Design review of an antibody Fv against a Streptosporangiales SHSP domain-containing protein

The target was an SHSP domain-containing protein from Streptosporangiales, possibly a single domain of it: MNLVERSQGRFLFPELLELLESPVFGFRPFGQVIRVEDFVADGRYVLRAELPGIDPDKDLEVTVGHGVLHIRAEKAREVKDAKEPRRSEIAYGAFSRSVTLPPTAETEDVTAAYKDGVLEITVGLKEEHAAEGRRVLVRH

The starting Fv, numbered sequentially along each chain, was: VH: QVQLVQSGAEVKKPGASVKVSCKASGYTFTDYSLHWVRQAPGQGLEWMGRIDPEDGDTKYAPRLQDRVTMTRDTSTSTVYMELSSLRSEDTAVYYCARFDNQGLDYWGQGTTVTVSS VL: DVVMTQSPLSLPVTLGQPASISCKSSQSYGPDEVLIELNWFQQRPGQSPRRLIYWASKRASGVPDRFSGSGSGTDFTLKISRVEAEDVGVYYCMQIRKGLMTFGQGTRLEIK

Structure prediction before any mutation:
């Protein structure tokens, strides 16, 4: 029995996002998906992404739009010592991940840090959902 | 192709209000927030706030929060900035600028607002 | 409250010579921070501002490669490797933190 995880977002092109992350038949091109974890702490949404061996100044792009966080990274093989490997399990090339943010995310309040192969992104949350100490979001 | 075209110059007396418009074209209006930045004569740039045209959400500079209001009309692709209780130090050129998630990439031509007694 | 301090405020330069403008923020970026929302703008006489640099060091589209940005922590620099006549104007740094934008006071670049 295959369980399908859905990444739902306010992305302008949800069909493209769905195509990129669809686990049809349990097969995915290996080595091109960024592993992530997320949580809410201290009124901020936190996403941690596993991205070892990149240069964040050159090989990393993080964008936020329409309630969706996009991570793109490039992992290039070292040109200086481009020898033929006998064995390689290192995934090179383009990597990406899209994540739906909480609806209360303040998308112009973003921080990002990269350490020990982990990208940590925080996004501020609007105070309106916490204003009454128990403000309830109205669902339509 | 992206353009931000602002309304014309205004002359106001202290205590009045002014409403400046910024009409966007050449891109999907609701995809980018619009920011307002002003520049007093001979002075630097001061950020006033922004509006997200998709849902009308706003954030204002704390110093101006009590006097500034930003609105939008999606049917005309236009944002508005209204500044109330005008003072002589509000004399400035007022710019709208588009935020592309990297910075302010396109700027309007500016609107001169003169507040004099 | 973030304060952005530029120096010098007035910068006369000989054509063809380099120019360097400093911007200091009252709030430091941490050593591991990679999203450094520090922008540089050029305002030519009588014109609206124009974006030159975003993310401290990335050149905006259409900006000549003689412009470069660098810096970390609290200290940021805009460099022009070889000043041309069209570079006359006022240069501003701007920081984005917590969804708030703060500009430096500006540096007026003039040709001697």
């Amino acid at each position: 029995m295959n369980l399908v995880e859905r990444s739902q977002g306010r992305f302008l092109f949800p069909e493209l996002l769905e195509l990129l992350e669809s686990p049809v038949f349990g097969f995915r091109p290996f080595g091109q998906v960024i592993r992530v974890e997320d949580f809410v702490a201290d009124g901020r949404y936190v996403l941690r992404a596993e991205l070892p061996g990149i240069d964040p100044d050159k090989d990393l792009e993080v964008t936020v739009g329409h309630g969706v966080l996009h991570i793109r990274a490039e992992k290039a093989r070292e040109v200086k010592d481009a020898k033929e490997p006998r064995r390689s399990e290192i995934a090179y090339g383009a990597f990406s991940r899209s994540v739906t943010l909480p609806p209360t995310a303040e998308t112009e309040d973003v921080t990002a840090a990269y350490k020990d192969g982990v990208l940590e992104i925080t996004v501020g949350l609007k105070e309106e959902h916490a204003a009454e100490g128990r403000r309830v979001l109205v669902r339509h | 192709q992206v353009q931000l075209v602002q309304s014309g110059a205004e002359v106001k007396k202290p205590g009045a209000s002014v409403k400046v418009s910024c009409k966007a074209s050449g891109y999907t209006f609701t995809d980018y927030s619009l920011h307002w930045v002003r520049q007093a004569p001979g002075q630097g740039l001061e950020w006033m706030g922004r509006i997200d045209p998709e849902d009308g959400d706003t954030k204002y500079a704390p110093r101006l929060q009590d006097r500034v209001t930003m609105t939008r009309d999606t049917s005309t692709s236009t944002v508005y900035m209204e500044l109330s209780s005008l003072r002589s130090e509000d004399t400035a050129v007022y710019y709208c600028a588009r935020f592309d998630n990297q910075g302010l990439d396109y700027w309007g031509q500016g609107t001169t607002v003169t507040v004099s007694s | 409250d973030v304060v952005m301090t530029q120096s010098p405020l007035s910068l006369p330069v000989t054509l063809g010579q380099p120019a360097s403008i400093s911007c200091k923020s009252s709030q430091s970026y941490g050593p591991d921070e990679v999203l450094i929302e520090l922008n540089w703008f050029q305002q030519r006489p009588g014109q609206s501002p124009r974006r030159l640099i975003y993310w401290a060091s990335k050149r905006a589209s259409g900006v000549p490669d003689r412009f470069s940005g660098s810096g970390s922590g609290t200290d940021f620099t805009l460099k022009i490797s070889r000043v041309e006549a069209e570079d006359v104007g006022v240069y501003y740094c701007m920081q984005i933190r917590k969804g708030l934008m703060t500009f430096g006071q500006g540096t007026r670049l003039e040709i001697k």

All structures and effects on binding described here were computed, not measured.

In trial 1, heavy-chain S33R+D55Q with light-chain E33M was predicted to be strongly detrimental to binding relative to the starting design. Heavy-chain S33, in CDR-H1, had hydrogen-bonded to target E108, while the other two residues only grazed the target. No reliable pose emerged. Arginine may have been too long for the site despite its complementary charge.

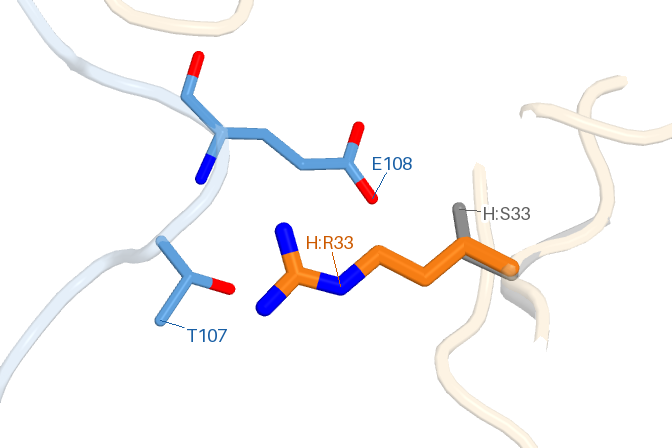
Heavy-chain S33R is overlaid on the earlier pose near target T107 and E108, with the old side chain gray, the new one orange and target residues blue. The close-ups each come from a single predicted structure, whose polar contacts are dashed; the discussion ignores those that don't recur across predictions.

Once trial 2 introduced heavy-chain F99L+N101F with light-chain G99N, the modelled interaction weakened sharply. In CDR-H3, F99 had rested against target E108 and N101 had hydrogen-bonded to the backbone of target V64. Light-chain G99 had shared a backbone hydrogen bond with target E108. The variant could not be placed with confidence, and any of the changes could have been responsible.

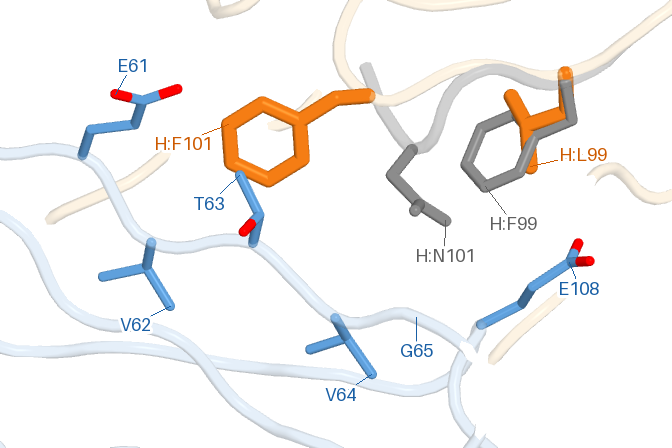
Heavy-chain F99L+N101F is overlaid on the earlier pose beside target E61 to G65 and E108.

With heavy-chain H35Y+E54H and light-chain G99R in trial 3, the complex was expected to form far less readily. Heavy-chain H35 and light-chain G99 had hydrogen-bonded to target E108, and heavy-chain E54 to target H66. The pose became uncertain, perhaps because tyrosine and arginine crowded the target glutamate.

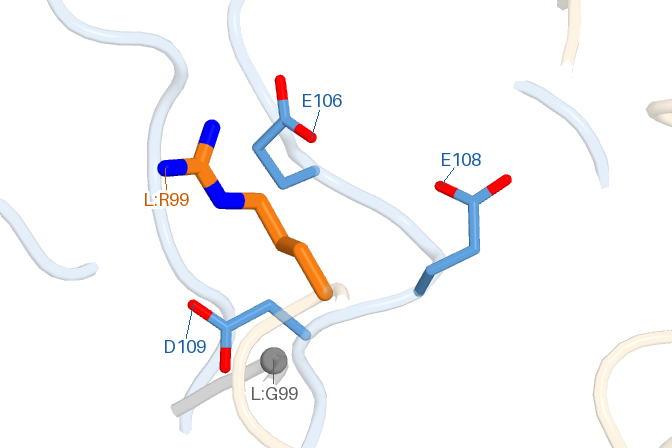
Light-chain G99R is shown with target E106, E108 and D109.

Taking on heavy-chain S33G+R50G and light-chain K98E in trial 4 brought a large predicted loss of binding. The glycines removed side chains that had made a hydrogen bond and a salt bridge to target E108, and the new glutamate replaced a lysine near target D109. No dependable pose remained, plausibly because this acidic loop needed donors and positive charge opposite it.

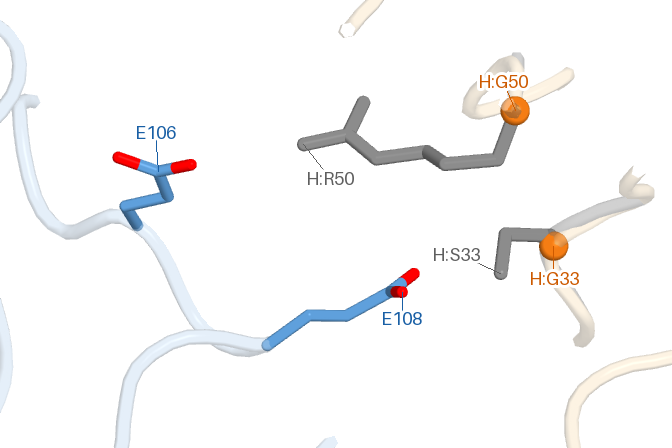
Heavy-chain S33G+R50G is overlaid on the earlier pose near target E106 and E108.

In trial 5, heavy-chain S33A with light-chain E33Q+L35Y was predicted to harm binding severely. Alanine lacked the hydroxyl that had bonded to target E108, and tyrosine added bulk where light-chain L35, in CDR-L1, had lain against target V110 and A112. Either might explain why no convincing complex was found.

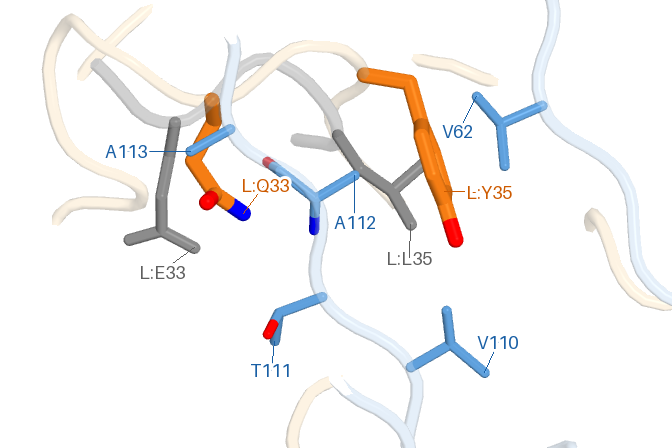
Light-chain E33Q+L35Y is shown with target V62 and V110 to A113.

Once trial 6 introduced heavy-chain L34M with light-chain E33V+I36V, the predicted interaction strengthened. Light-chain V33 only brushed target A112 and A113, much as the glutamate had, and the other two positions made no lasting target contact before or after. Elsewhere, heavy-chain F99 and N101 gained packing against target T107, and light-chain L35 against target V62. The benefit may therefore have come indirectly, from how the loops settled. This variant became the running best.

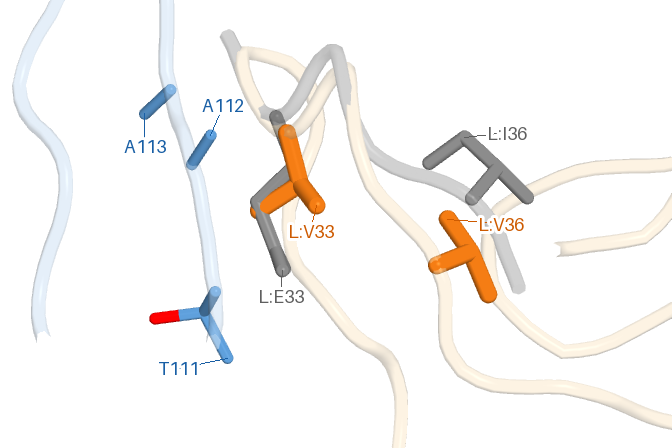
Light-chain E33V+I36V is shown with target T111, A112 and A113.

With heavy-chain S33T+D55S and light-chain K98R in trial 7, the complex was expected to form much less readily than with the running best. Serine removed the charge through which heavy-chain D55 had paired with target K126. Threonine kept a hydroxyl but may have fitted poorly beside target E108 because of its branching. There was no trustworthy pose to settle the cause.

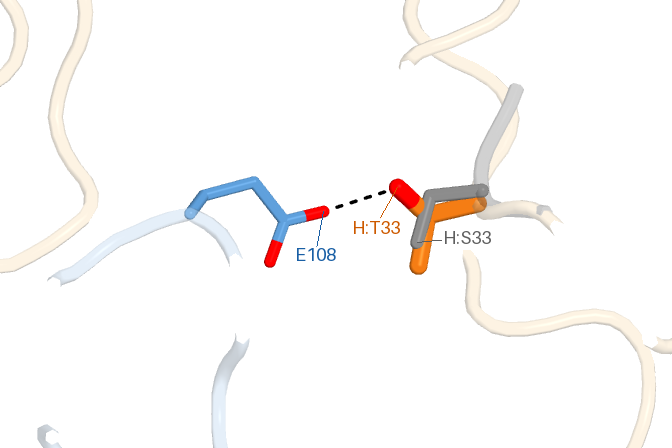
Heavy-chain S33T is shown with target E108.

Adopting heavy-chain D57N and light-chain I96V+K98Y in trial 8 gave a steep loss of computed binding. Heavy-chain N57 stayed against target K126 and added a hydrogen bond to the backbone of target E127. The light-chain positions still met target E108 and skimmed D109, respectively. Heavy-chain K59 lost its salt bridge to target E106, but the contacts hardly explained so large a decline.

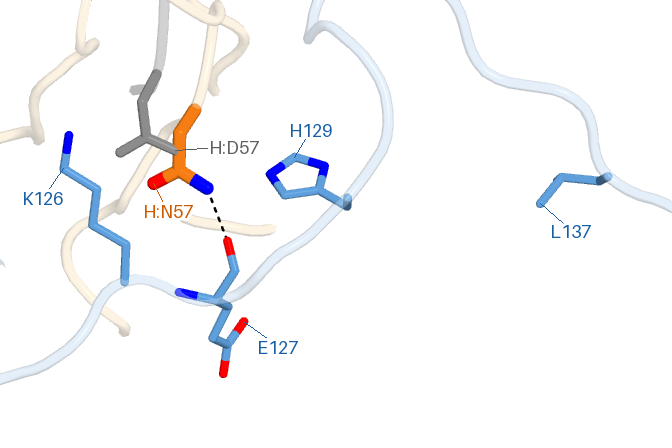
Heavy-chain D57N is shown with target K126, E127, H129 and L137.

In trial 9, heavy-chain D100E with light-chain P31E+E37P was predicted to benefit binding. Of these positions, only light-chain 37 steadily touched the target: the glutamate had packed against target V110 and bonded to its backbone, whereas proline lay against target T111. Heavy-chain Q102 gained a hydrogen bond to the backbone of target T107 and packing against E108, and heavy-chain D31 settled against target H66. Heavy-chain H35 lost its packing with target E108, and heavy-chain D52 its packing and salt bridge with target K126. Proline may have left Q102 more room, though no variant isolated that effect. All three changes entered the running best.

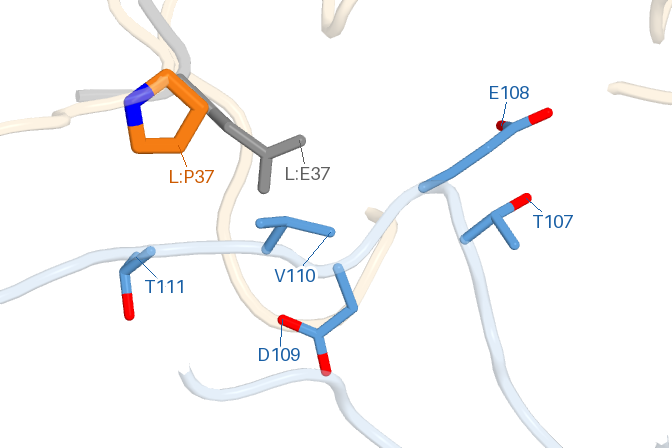
Light-chain E37P is shown with target T107 to T111.

Once trial 10 introduced heavy-chain D55G+F99P with light-chain Y29D, the modelled interaction weakened greatly. Light-chain position 29 lost most of its contact with target T111, and heavy-chain position 55 its faint contact with target K126. Heavy-chain P99 still met target E108, while heavy-chain D52 and Q102 gained polar contacts. Losing two aromatic rings, or constraining CDR-H3 with proline, may have outweighed those gains.

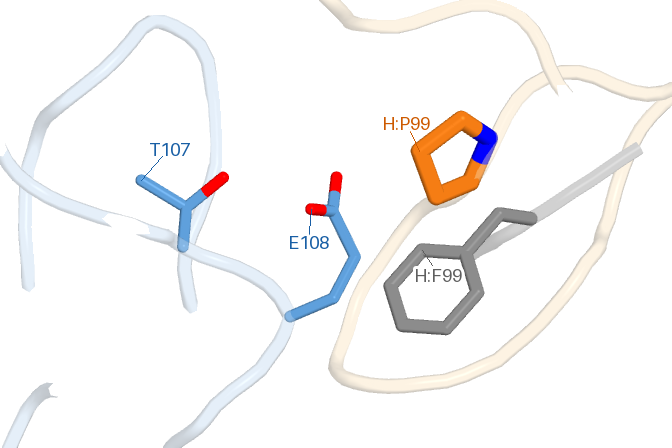
Heavy-chain F99P is shown with target T107 and E108.

With heavy-chain R50D+F99H and light-chain D32Q in trial 11, the complex was expected to form less readily. Heavy-chain R50 had formed salt bridges with target E106 and E108, whereas aspartate put a like charge beside E108, which heavy-chain H99 still touched. Light-chain Q32 kept the backbone bond to target Y114 but lost the salt bridge to K115. New bridges from heavy-chain K59 to both glutamates apparently could not offset the poorer charge match.

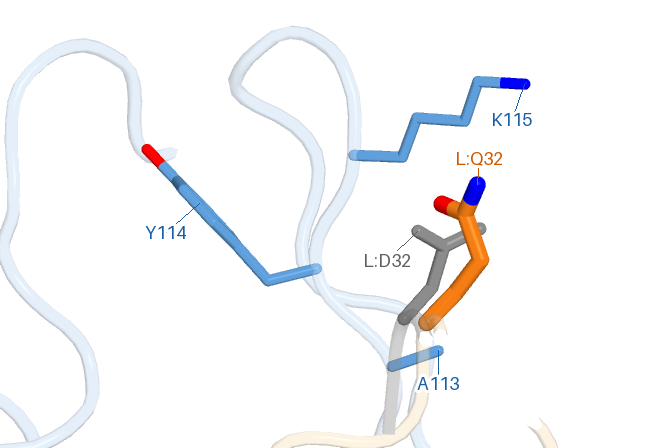
Light-chain D32Q is shown with target A113, Y114 and K115.

Taking on heavy-chain R50K+D52F+F99K in trial 12 produced a large predicted loss of binding. Heavy-chain K50 preserved the salt bridges to target E106 and E108, and all three new side chains pressed against E108, although position 52 had previously just grazed target K126. Heavy-chain Q102 lost its packing with target V110. Crowding was possible, but the contacts gave no clear explanation.

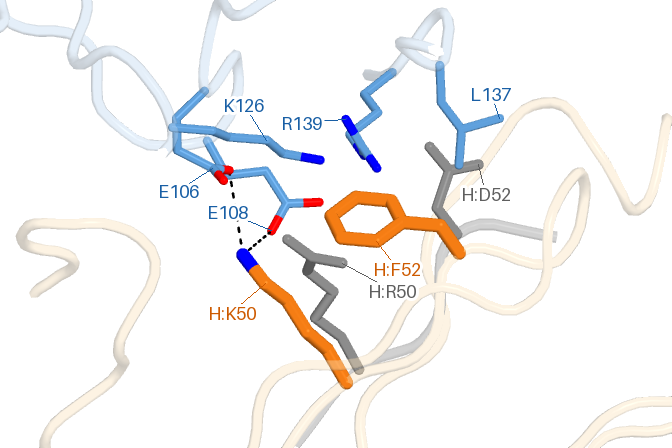
Heavy-chain R50K+D52F is shown with target E106, E108, K126, L137 and R139.

In trial 13, heavy-chain D55G+N101R with light-chain L35P was predicted to be highly detrimental to binding. Light-chain L35 had nestled against target L60, V62 and A112 and shared a backbone hydrogen bond with A112. Proline has less reach and no backbone NH, so it could have disrupted both roles. Heavy-chain N101 had also rested on target T63, however, and without a reliable pose the cause stayed open.

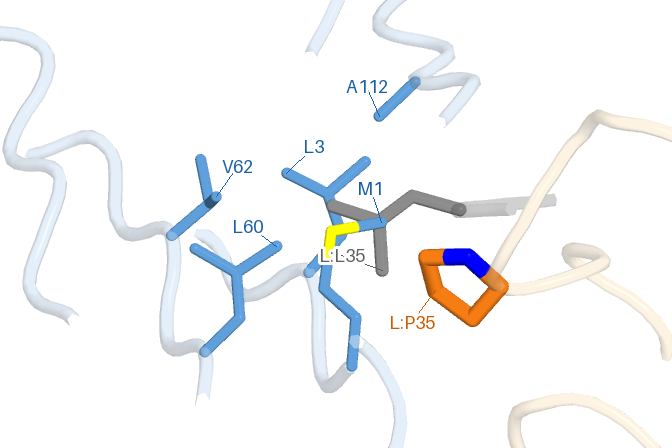
Light-chain L35P is shown with target M1, L3, L60, V62 and A112.

Once trial 14 introduced heavy-chain F99R with light-chain V33M+G99Y, the computed interaction weakened. Arginine added a salt bridge and a hydrogen bond to target E108, methionine sat more firmly against target A112 and A113, and tyrosine scarcely reached E108. However, heavy-chain H35 lost its hydrogen bond to target E108, heavy-chain Q102 its packing there, and heavy-chain R50 its bridge to target E106. The new contacts seemed to come at the expense of established ones.

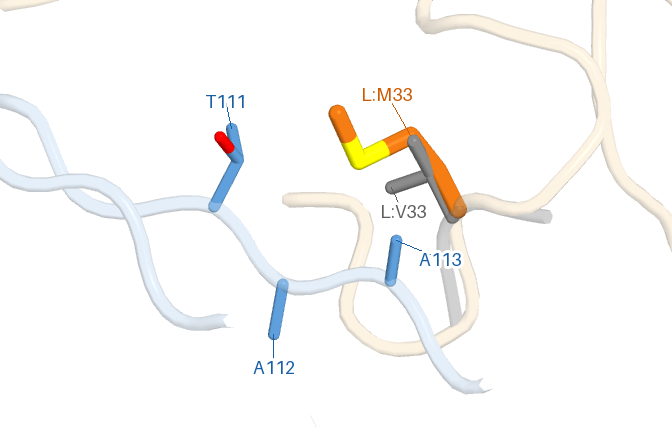
Light-chain V33M is shown with target T111, A112 and A113.

With heavy-chain Q102Y and light-chain V33W+G99N in trial 15, the complex was expected to form far less readily. Heavy-chain Q102 had bonded to the backbone of target T107 and lain against E108 and V110, while both light-chain residues had made only glancing contact. The pose was unresolved, possibly because all three replacements added bulk.

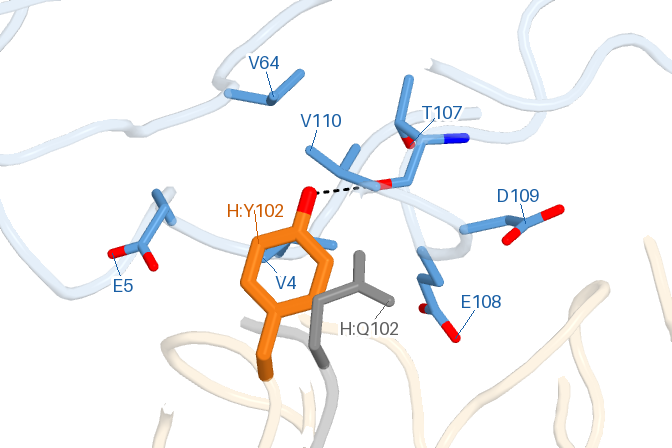
Heavy-chain Q102Y is shown with target V4, E5, V64 and T107 to V110.

Adopting heavy-chain S33N+R50K and light-chain S57R in trial 16 improved predicted binding. Heavy-chain N33 kept the hydrogen bond to target E108, heavy-chain K50 kept the bridges to E106 and E108, and both added packing against E108. In CDR-L2, arginine packed and formed a salt bridge with target D57, which serine had hardly reached. Heavy-chain D57 gained a bridge to target K126 and the backbone of light-chain K98 bonded to target D109, while light-chain W55 lost its bond to the backbone of target V62. Closer packing and added charge pairing probably shared the credit, and the changes were kept.

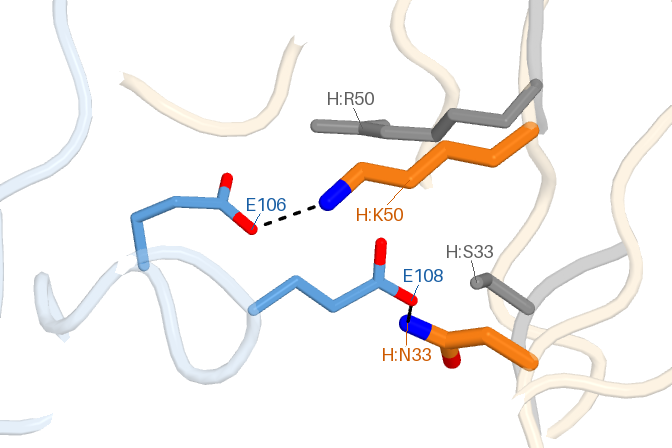
Heavy-chain S33N+R50K is shown with target E106 and E108.

The overall best was the trial 16 design, carrying heavy-chain S33N+L34M+R50K+D100E and light-chain P31E+E33V+I36V+E37P+S57R. It had a confidently modelled interface and was predicted to bind far better than the start: VH: QVQLVQSGAEVKKPGASVKVSCKASGYTFTDYNMHWVRQAPGQGLEWMGKIDPEDGDTKYAPRLQDRVTMTRDTSTSTVYMELSSLRSEDTAVYYCARFENQGLDYWGQGTTVTVSS VL: DVVMTQSPLSLPVTLGQPASISCKSSQSYGEDVVLVPLNWFQQRPGQSPRRLIYWARKRASGVPDRFSGSGSGTDFTLKISRVEAEDVGVYYCMQIRKGLMTFGQGTRLEIK

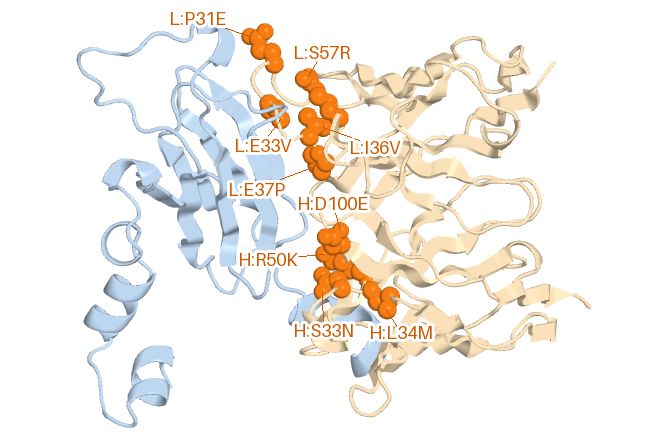
The final complex is shown with the target pale blue, the binder pale orange and side chains that differ from the start as orange spheres.

Because changes always came in groups, the preferences at single positions remained inferences. Around target E106 and E108, the predictions favored hydrogen-bond donors at heavy-chain 33, 35 and 102 (asparagine or serine, histidine and glutamine, respectively), lysine or arginine at heavy-chain 50, and phenylalanine at heavy-chain 99. Along the target strand from V110 to K115, they favored backbone pairing through light-chain D32, V34 and L35, with the aspartate facing target K115 and hydrophobic packing from light-chain Y29, V34, L35, P37 and W55. Complementary charges completed the site, with light-chain R57 opposite target D57 and heavy-chain D57 opposite target K126.

The predictions went against variants that removed donors near target E108, placed acids beside that loop, replaced heavy-chain F99 or light-chain L35, or enlarged light-chain G99. They favored modest changes that preserved the hydrogen bonds and salt bridges around target E108 over new contacts that displaced them.